An aspartate sits on a surface loop of the inorganic pyrophosphatase from Actinomycetes, its negative charge flanked by proline, valine and isoleucine side chains. This patch and the loops around it form the site for our binder, a nanobody. Nothing here is measured: every structure and every effect on binding is a prediction.

Target sequence: MTGTSDRYFAALDELVGTSRVVIDRPAGTAHPRVPQAIYPLDYGYLDGTTGGDGDGIDVFVGVEEGLGVVGVLLTADVAKRDVEVKVLLDCSALEIVAARAFVSEVLEIGGVLVRRSPEREQAG

Starting nanobody: QVQLVESGGALVQPGGSLRLSCAASGFTLSGTASRWYRQAPGKEREWVAGMNELVGLTSYEDSVKGRFTISRDDARNTVYLQMNSLKPEDTAVYYCNVYGDGDYWGQGTQVTVSS

Predicted starting complex, target first:
Amino acid sequence: MTGTSDRYFAALDELVGTSRVVIDRPAGTAHPRVPQAIYPLDYGYLDGTTGGDGDGIDVFVGVEEGLGVVGVLLTADVAKRDVEVKVLLDCSALEIVAARAFVSEVLEIGGVLVRRSPEREQAG
Amino acid sequence: QVQLVESGGALVQPGGSLRLSCAASGFTLSGTASRWYRQAPGKEREWVAGMNELVGLTSYEDSVKGRFTISRDDARNTVYLQMNSLKPEDTAVYYCNVYGDGDYWGQGTQVTVSS
Repeated sequence: MTGTSDRYFAALDELVGTSRVVIDRPAGTAHPRVPQAIYPLDYGYLDGTTGGDGDGIDVFVGVEEGLGVVGVLLTADVAKRDVEVKVLLDCSALEIVAARAFVSEVLEIGGVLVRRSPEREQAG
Repeated sequence: QVQLVESGGALVQPGGSLRLSCAASGFTLSGTASRWYRQAPGKEREWVAGMNELVGLTSYEDSVKGRFTISRDDARNTVYLQMNSLKPEDTAVYYCNVYGDGDYWGQGTQVTVSS
């Protein structure tokens, strides 16, 4: 049963490890279309990958480097007719809460957090 | 023109303390995420500590937890790394890193812990 989510996150580990992380919305900067919305942590994409929108897979990057992929935010934006996966990379528990709140409460996009299981973390 | 300049590296005995500084110019540190890295000779650069002021977070690599403290002084536009109970394995060049409107690194400051 639990092996299925392990494979999903292991695949994300490989995508992150083989892609360049590009930050184009650093922490403290305003969202380009919602100027009062301030990114609570670094945000960007995995260069060389394809996300739901045809651009690179979106990523929030925390300050706890070496922690790895800790979860994803699944977003559904009815106005854009779009669903996406946003990877949570190197995010502490506080940064995960902040990223979810930013998406759900500040940007008002439907978002679901899927945390990676701590008991299932596999050393590579 | 954006610049990060580290200082405070020195030769110290085991058990000693140092405070490293990373002074930023050309941009404001307030609201950004800051990190310290280190690189020992012949080794890859490794993350040591990070802070995200917007969420009130500091975090540390396991081997330095309880000994090192990252902090920031917004009035001086400077990030600090207070290093206590230094060990020989802490010997490295220490770099600060800030993501601003680009990825910025300092030149590094040498810390040597030796009897």

Numbering runs sequentially along each chain and follows no antibody scheme. The aspartate is target Asp42, and it pairs with nanobody Arg35. All three binding loops (CDR1, CDR2 and CDR3) meet the target, while framework residues Tyr37 and Trp47 lie along the target's Val63 to Glu65 stretch.

Every swap is in the nanobody. Each variant is built on, and compared with, the best design so far, called the reference.

## R35K/N52K

Problem: Arg35 in CDR1 forms a salt bridge with target Asp42, hydrogen-bonds to the Gly62 backbone and rests on Val63. Asn52 in CDR2 hydrogen-bonds to the target's Pro40 backbone and Glu95, and also touches Val63. What does R35K/N52K do to affinity?

Solution: It sharply reduces predicted affinity, leaving no reliable bound structure. Lysine keeps the charge at 35 but lacks arginine's broad, forked tip, so it may not reach both partners. Lys52 may be too long for asparagine's place. Either could be responsible.

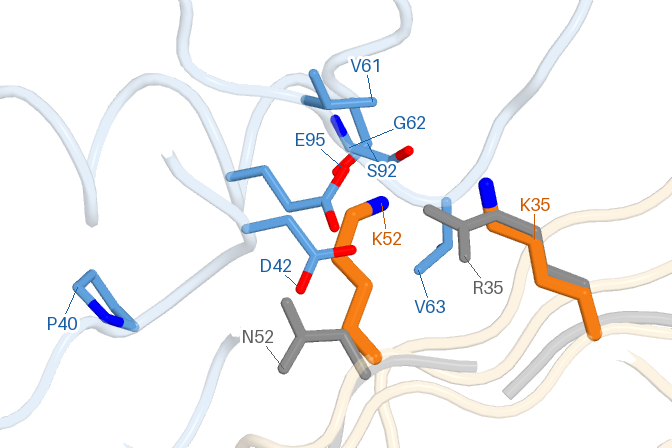
R35K/N52K near target Pro40, Asp42, Val63 and Glu95, with old side chains gray, new ones orange and target residues blue. Each close-up shows one of several predicted models, with close polar atoms joined by dashes; the description keeps to bonds found in a majority of the models.

## G50Q/Y99F

Problem: Gly50 in CDR2 grazes target Val63, and Tyr99 in CDR3 lies against target Ile23 and Asp42. Does G50Q/Y99F tend to improve binding or spoil it?

Solution: It spoils predicted binding badly, and the nanobody has no convincing placement. Glutamine may not fit where glycine sat, while phenylalanine keeps the ring but loses the hydroxyl. The pair does not reveal which matters.

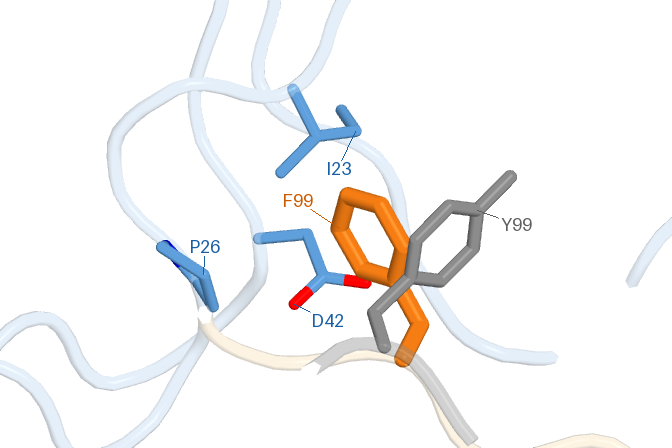
Y99F beside target Ile23, Pro26 and Asp42.

## Y99R/G100D

Problem: Next to Tyr99 and its contacts with target Ile23 and Asp42, Gly100 just brushes target Pro26. Would Y99R/G100D outcompete the reference?

Solution: No, it is predicted to lose by a wide margin, with no dependable complex. Arginine might seem a natural partner for Asp42, but it removes an aromatic ring, and Asp100 puts a charge beside a nonpolar proline. Both could be costly.

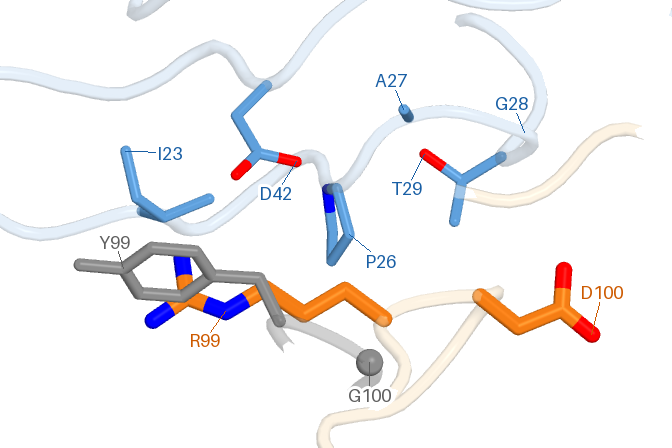
Y99R/G100D with target Ile23, Pro26 and Asp42.

## S59W/G100V

Problem: Ser59 in CDR2 sits against target Glu64, and Gly100 is at the edge of target Pro26. Is S59W/G100V worth making?

Solution: Probably not. Predicted binding falls steeply and the docking becomes uncertain. Both swaps add bulk where small residues approach the target, so crowding at either position is plausible.

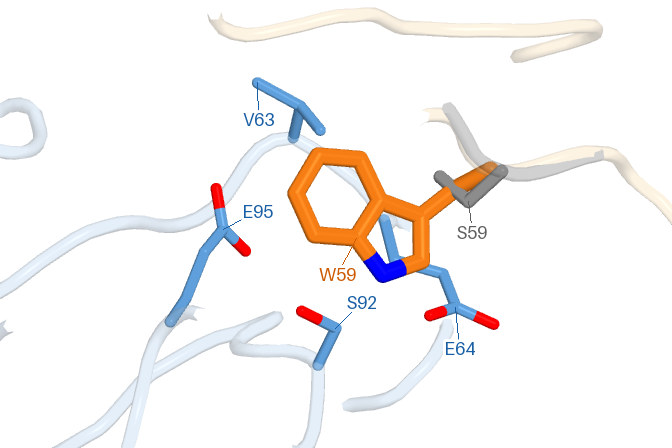
S59W among target Val63, Glu64, Ser92 and Glu95.

## G31S/D101Q

Problem: Gly31 in CDR1 makes a backbone-to-backbone hydrogen bond with target Gly28. Asp101 in CDR3 has no lasting target contact. Is the interaction likely to be reinforced by G31S/D101Q?

Solution: No, it is predicted to be severely undermined, with no trustworthy binding mode. Glycine allows close approaches and backbone angles that serine may not, which makes position 31 a suspect. An indirect effect from Gln101 remains possible.

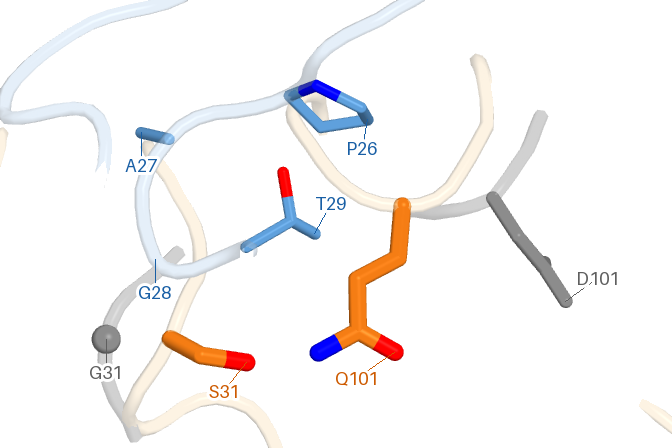
G31S/D101Q and the target loop from Pro26 to Thr29.

## L54Y

Problem: Leu54 in CDR2 nestles against target Ala27 and Pro40. Relative to the reference, should L54Y raise or lower binding?

Solution: It raises predicted binding greatly, and this variant becomes the reference. Tyr54 lies against target Gly28 and Pro40. Nanobody Val55 gains contact with target Leu94, while Asn52 loses its hydrogen bond to target Glu95. Aromatic rings often stack well on proline, which may explain the gain, though the loop's resettling could also contribute.

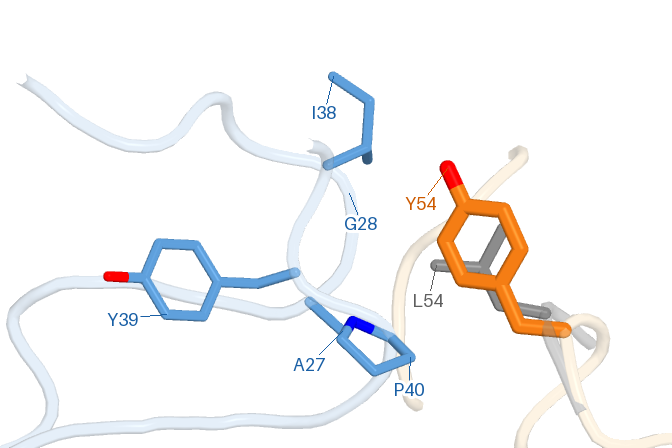
L54Y with target Ala27, Gly28, Tyr39 and Pro40.

## S34M/G100A

Problem: Ser34 in CDR1 makes no consistent target contact, and Gly100 only skims target Pro26. What does S34M/G100A do to affinity?

Solution: It raises predicted affinity, and both swaps join the reference. Met34 lightly touches target Val63, and Ala100 still only skims Pro26. Nanobody Ser59 gains a hydrogen bond to target Glu64, while Leu57 slips off target Val63 and Ser92. These shifts do not clearly explain the gain. Either swap might steady the nanobody's own structure.

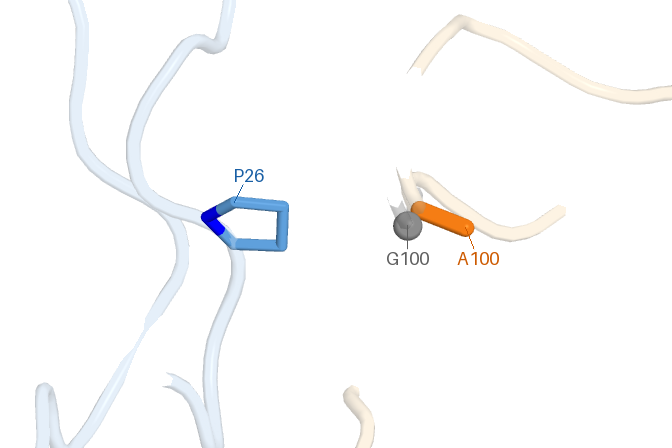
G100A next to target Pro26.

## R35Y

Problem: Arg35 links target Asp42 to the Gly62 backbone while leaning on Val63. Does R35Y tend to improve binding or spoil it?

Solution: It spoils predicted binding severely, and no credible complex emerges. This lone swap shows that position 35 matters. Tyrosine can pack and donate a hydrogen bond, but it offers Asp42 no positive charge, and its rigid ring may fit poorly.

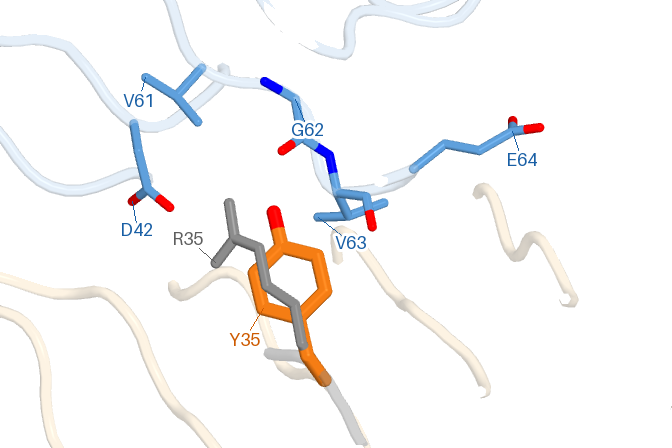
R35Y facing target Asp42, Gly62 and Val63.

## T32K/Y54L

Problem: Thr32 in CDR1 grazes target Ala27, and Tyr54 now rests on target Pro40. Would T32K/Y54L outcompete the reference?

Solution: Yes, it is predicted to, and it becomes the new reference. Lys32 still only grazes Ala27, and Leu54 again covers Ala27 and Pro40. Nanobody Leu57 recovers target Val63 and Ser92 and adds Leu94.

Undoing a helpful swap need not hurt once other residues have changed. Better seating of CDR2 is one possible reason, and lysine's charge may suit this acidic target, but neither swap can be credited alone.

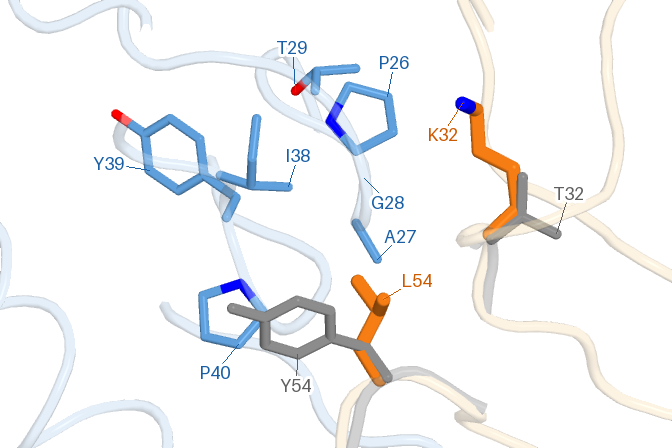
T32K/Y54L with target Ala27, Gly28 and Pro40.

## A33F/A100L

Problem: Ala33 in CDR1 lightly touches target Ala27, Asp42 and Val63, and Ala100 does the same with target Pro26. Is A33F/A100L worth making?

Solution: Probably not. A large drop in binding is predicted, with no settled placement. A light contact does not guarantee spare room: Ala33 is already ringed by target residues, so phenylalanine may collide with them. Leu100 could also crowd its neighbours.

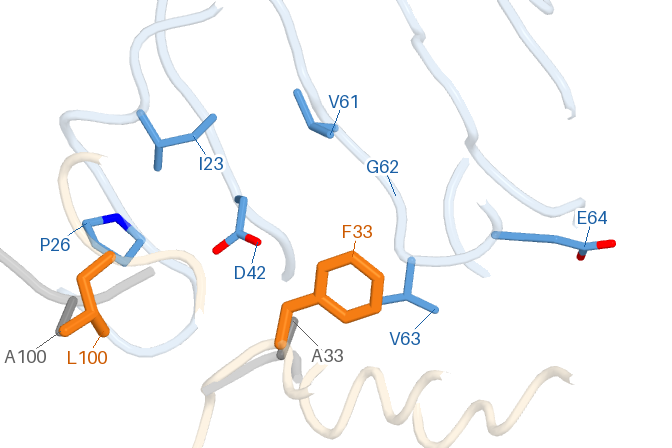
A33F/A100L with target Pro26, Asp42 and Val63.

## K32F/R35Y

Problem: Lys32 sits at the fringe of target Ala27, while Arg35 engages target Asp42, Gly62 and Val63. Is the interaction likely to be reinforced by K32F/R35Y?

Solution: No, it is predicted to be heavily undermined, and the bound arrangement is again unresolved. R35Y did this by itself earlier, so losing the arginine is probably enough. Phe32 provides no rescue.

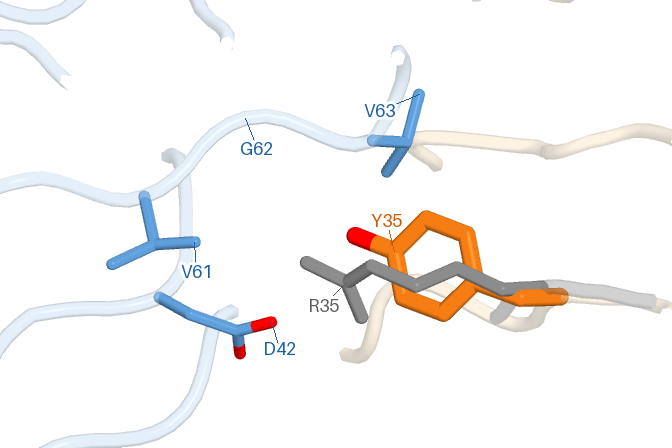
R35Y beside target Asp42, Val61, Gly62 and Val63.

## L57R

Problem: Leu57 in CDR2 fits against target Val63, Ser92, Leu94 and Glu95, where a loop meets a helix. Should L57R raise or lower binding?

Solution: It lowers predicted binding drastically, leaving no reliable complex. Glu95 might look like a salt-bridge partner, but Val63 and Leu94 make much of this surface greasy. A compact hydrophobic side chain probably suits it better than a long, charged one.

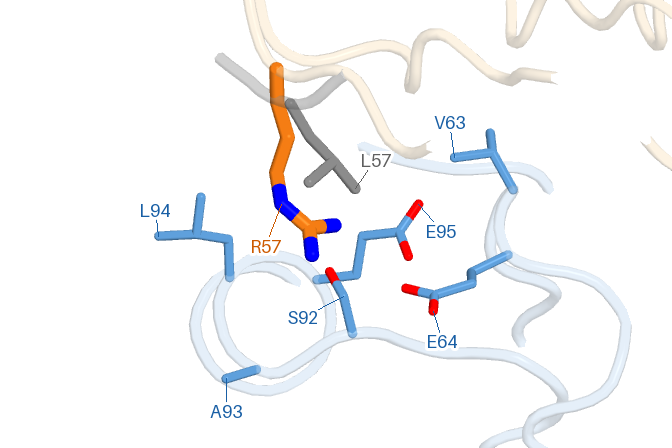
L57R among target Val63, Ser92, Leu94 and Glu95.

## L54I/G56P

Problem: Leu54 covers target Ala27 and Pro40, and nearby Gly56 just reaches target Leu94. What does L54I/G56P do to affinity?

Solution: It reduces predicted affinity, so the reference stands. Ile54 keeps Pro40 but loses Ala27, and Pro56 makes no stable target contact. Nanobody Val55 picks up target Pro40 and Leu94, and Asn52 regains target Glu95, but Leu57 leaves target Val63 and Ser92. Proline's rigidity or isoleucine's early branch may reshape CDR2 unfavorably.

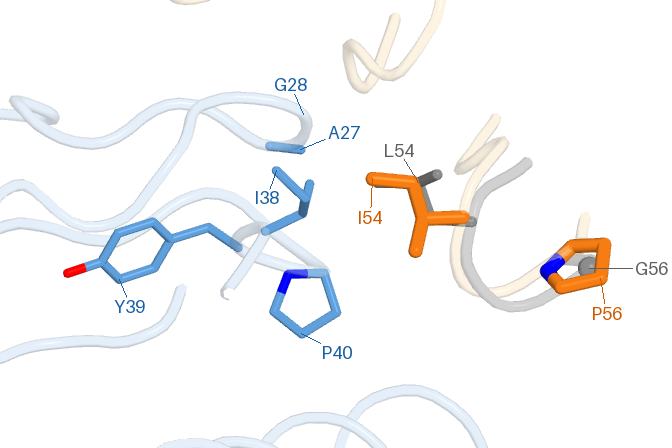
L54I/G56P near target Ala27, Tyr39 and Pro40.

## K32F

Problem: Lys32 has only a glancing contact with target Ala27. Does K32F alone tend to improve binding or spoil it?

Solution: It seems to do neither. Predicted binding is about level, and Lys32 stays. Phe32 settles against target Pro26 and Thr29, but nanobody Leu54 loses target Ala27 and Leu57 loses target Leu94. The gains and losses may cancel, and a positive charge at 32 appears dispensable.

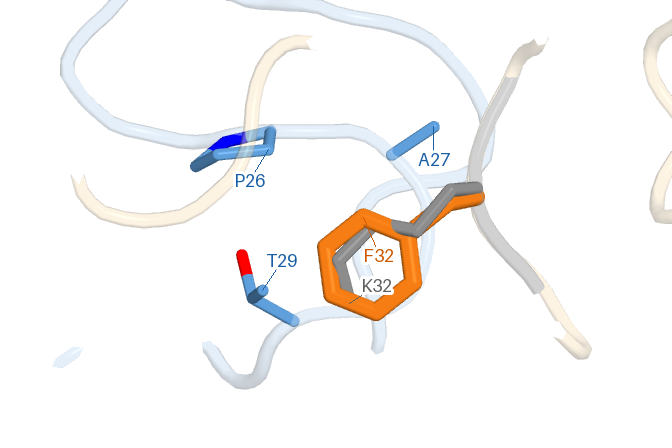
K32F against target Pro26, Ala27 and Thr29.

## K32R

Problem: Lys32 remains on the rim of the interface, by target Ala27. Would K32R outcompete the reference?

Solution: Plausibly not. The two are predicted to be evenly matched, and the reference is kept. Arg32 brushes the target loop from Pro26 to Thr29 without gripping it, and nanobody Leu57 loses target Leu94. Position 32 is probably exposed enough to accept quite different side chains.

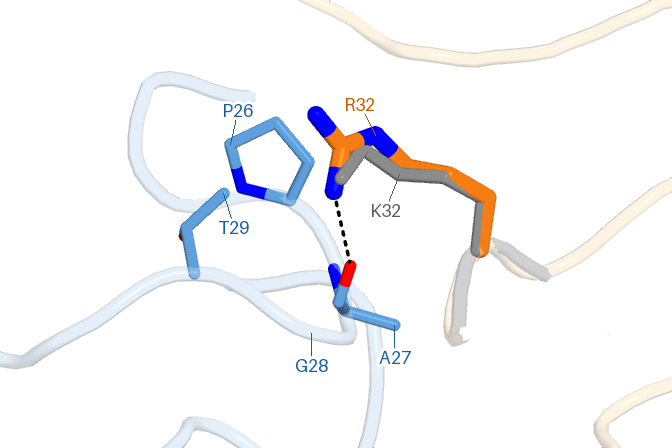
K32R along target Pro26, Ala27, Gly28 and Thr29.

## R35D/A100Y

Problem: Arg35 holds its salt bridge to target Asp42 and its contacts with Gly62 and Val63, while Ala100 borders target Pro26. Is R35D/A100Y worth making?

Solution: Probably not. Predicted binding plunges, with no convincing docked structure. Asp35 would face Asp42 with a like charge, turning attraction into repulsion. That could suffice, although the bulk of Tyr100 may add to the damage.

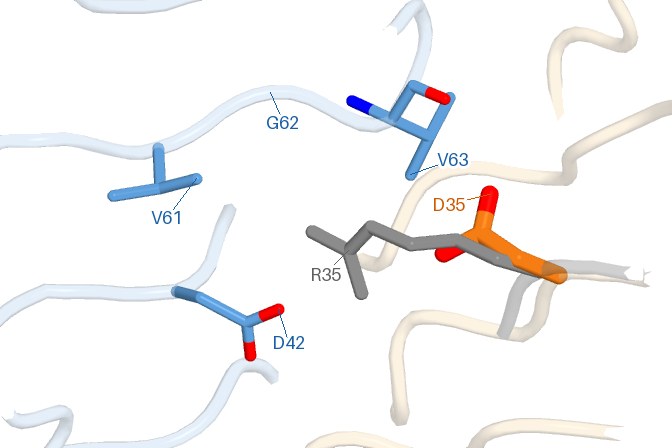
R35D opposite target Asp42, Gly62 and Val63.

## Y99D

Problem: Tyr99 now spans target Ile23, Pro26 and Asp42. Is the interaction likely to be reinforced by Y99D?

Solution: No, it is predicted to be greatly weakened, and the nanobody cannot be placed reliably. Aspartate is probably too short and polar to cover Ile23 and Pro26, and it brings negative charge near Asp42. This lone swap shows that position 99 matters, though not which feature of tyrosine counts most.

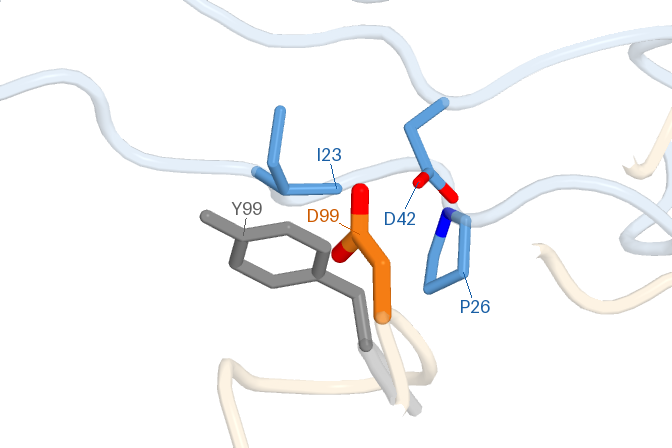
Y99D with target Ile23, Pro26 and Asp42.

## What this target wants

The best design overall is the reference reached with T32K/Y54L. It differs from the start by T32K/S34M/G100A, with position 54 back at leucine. Its predicted binding is far better than the start's, and its interface is modelled with confidence.

Final nanobody: QVQLVESGGALVQPGGSLRLSCAASGFTLSGKAMRWYRQAPGKEREWVAGMNELVGLTSYEDSVKGRFTISRDDARNTVYLQMNSLKPEDTAVYYCNVYADGDYWGQGTQVTVSS

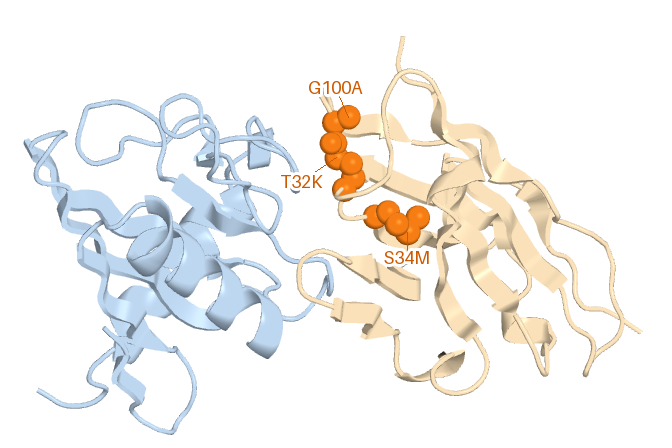
The final complex, with the target pale blue, the nanobody pale orange and side chains that differ from the start as orange spheres.

The predictions favor three anchors on the nanobody: arginine at 35 for target Asp42 and the Gly62 backbone, tyrosine at 99 over target Ile23 and Pro26, and leucine at 57 against target Val63 and Leu94. Position 54 favors leucine or tyrosine on target Pro40, depending on the rest of the design.

Around these, nanobody Gly31 and Asn52 hydrogen-bond to the target backbone, and Val55 touches target Ala98. Framework Tyr37 and Trp47 hold the target's Val63 to Glu65 stretch, though neither is varied here.

Position 32 accepts lysine, arginine or phenylalanine about equally, and Met34 and Ala100 are favored as a pair. Small residues look safest at 31, 33, 50, 56, 59 and 100, although that evidence comes entirely from paired swaps. Above all, the predictions argue against replacing Arg35, putting charge at 57 or 99, and treating a light contact as room for a large side chain.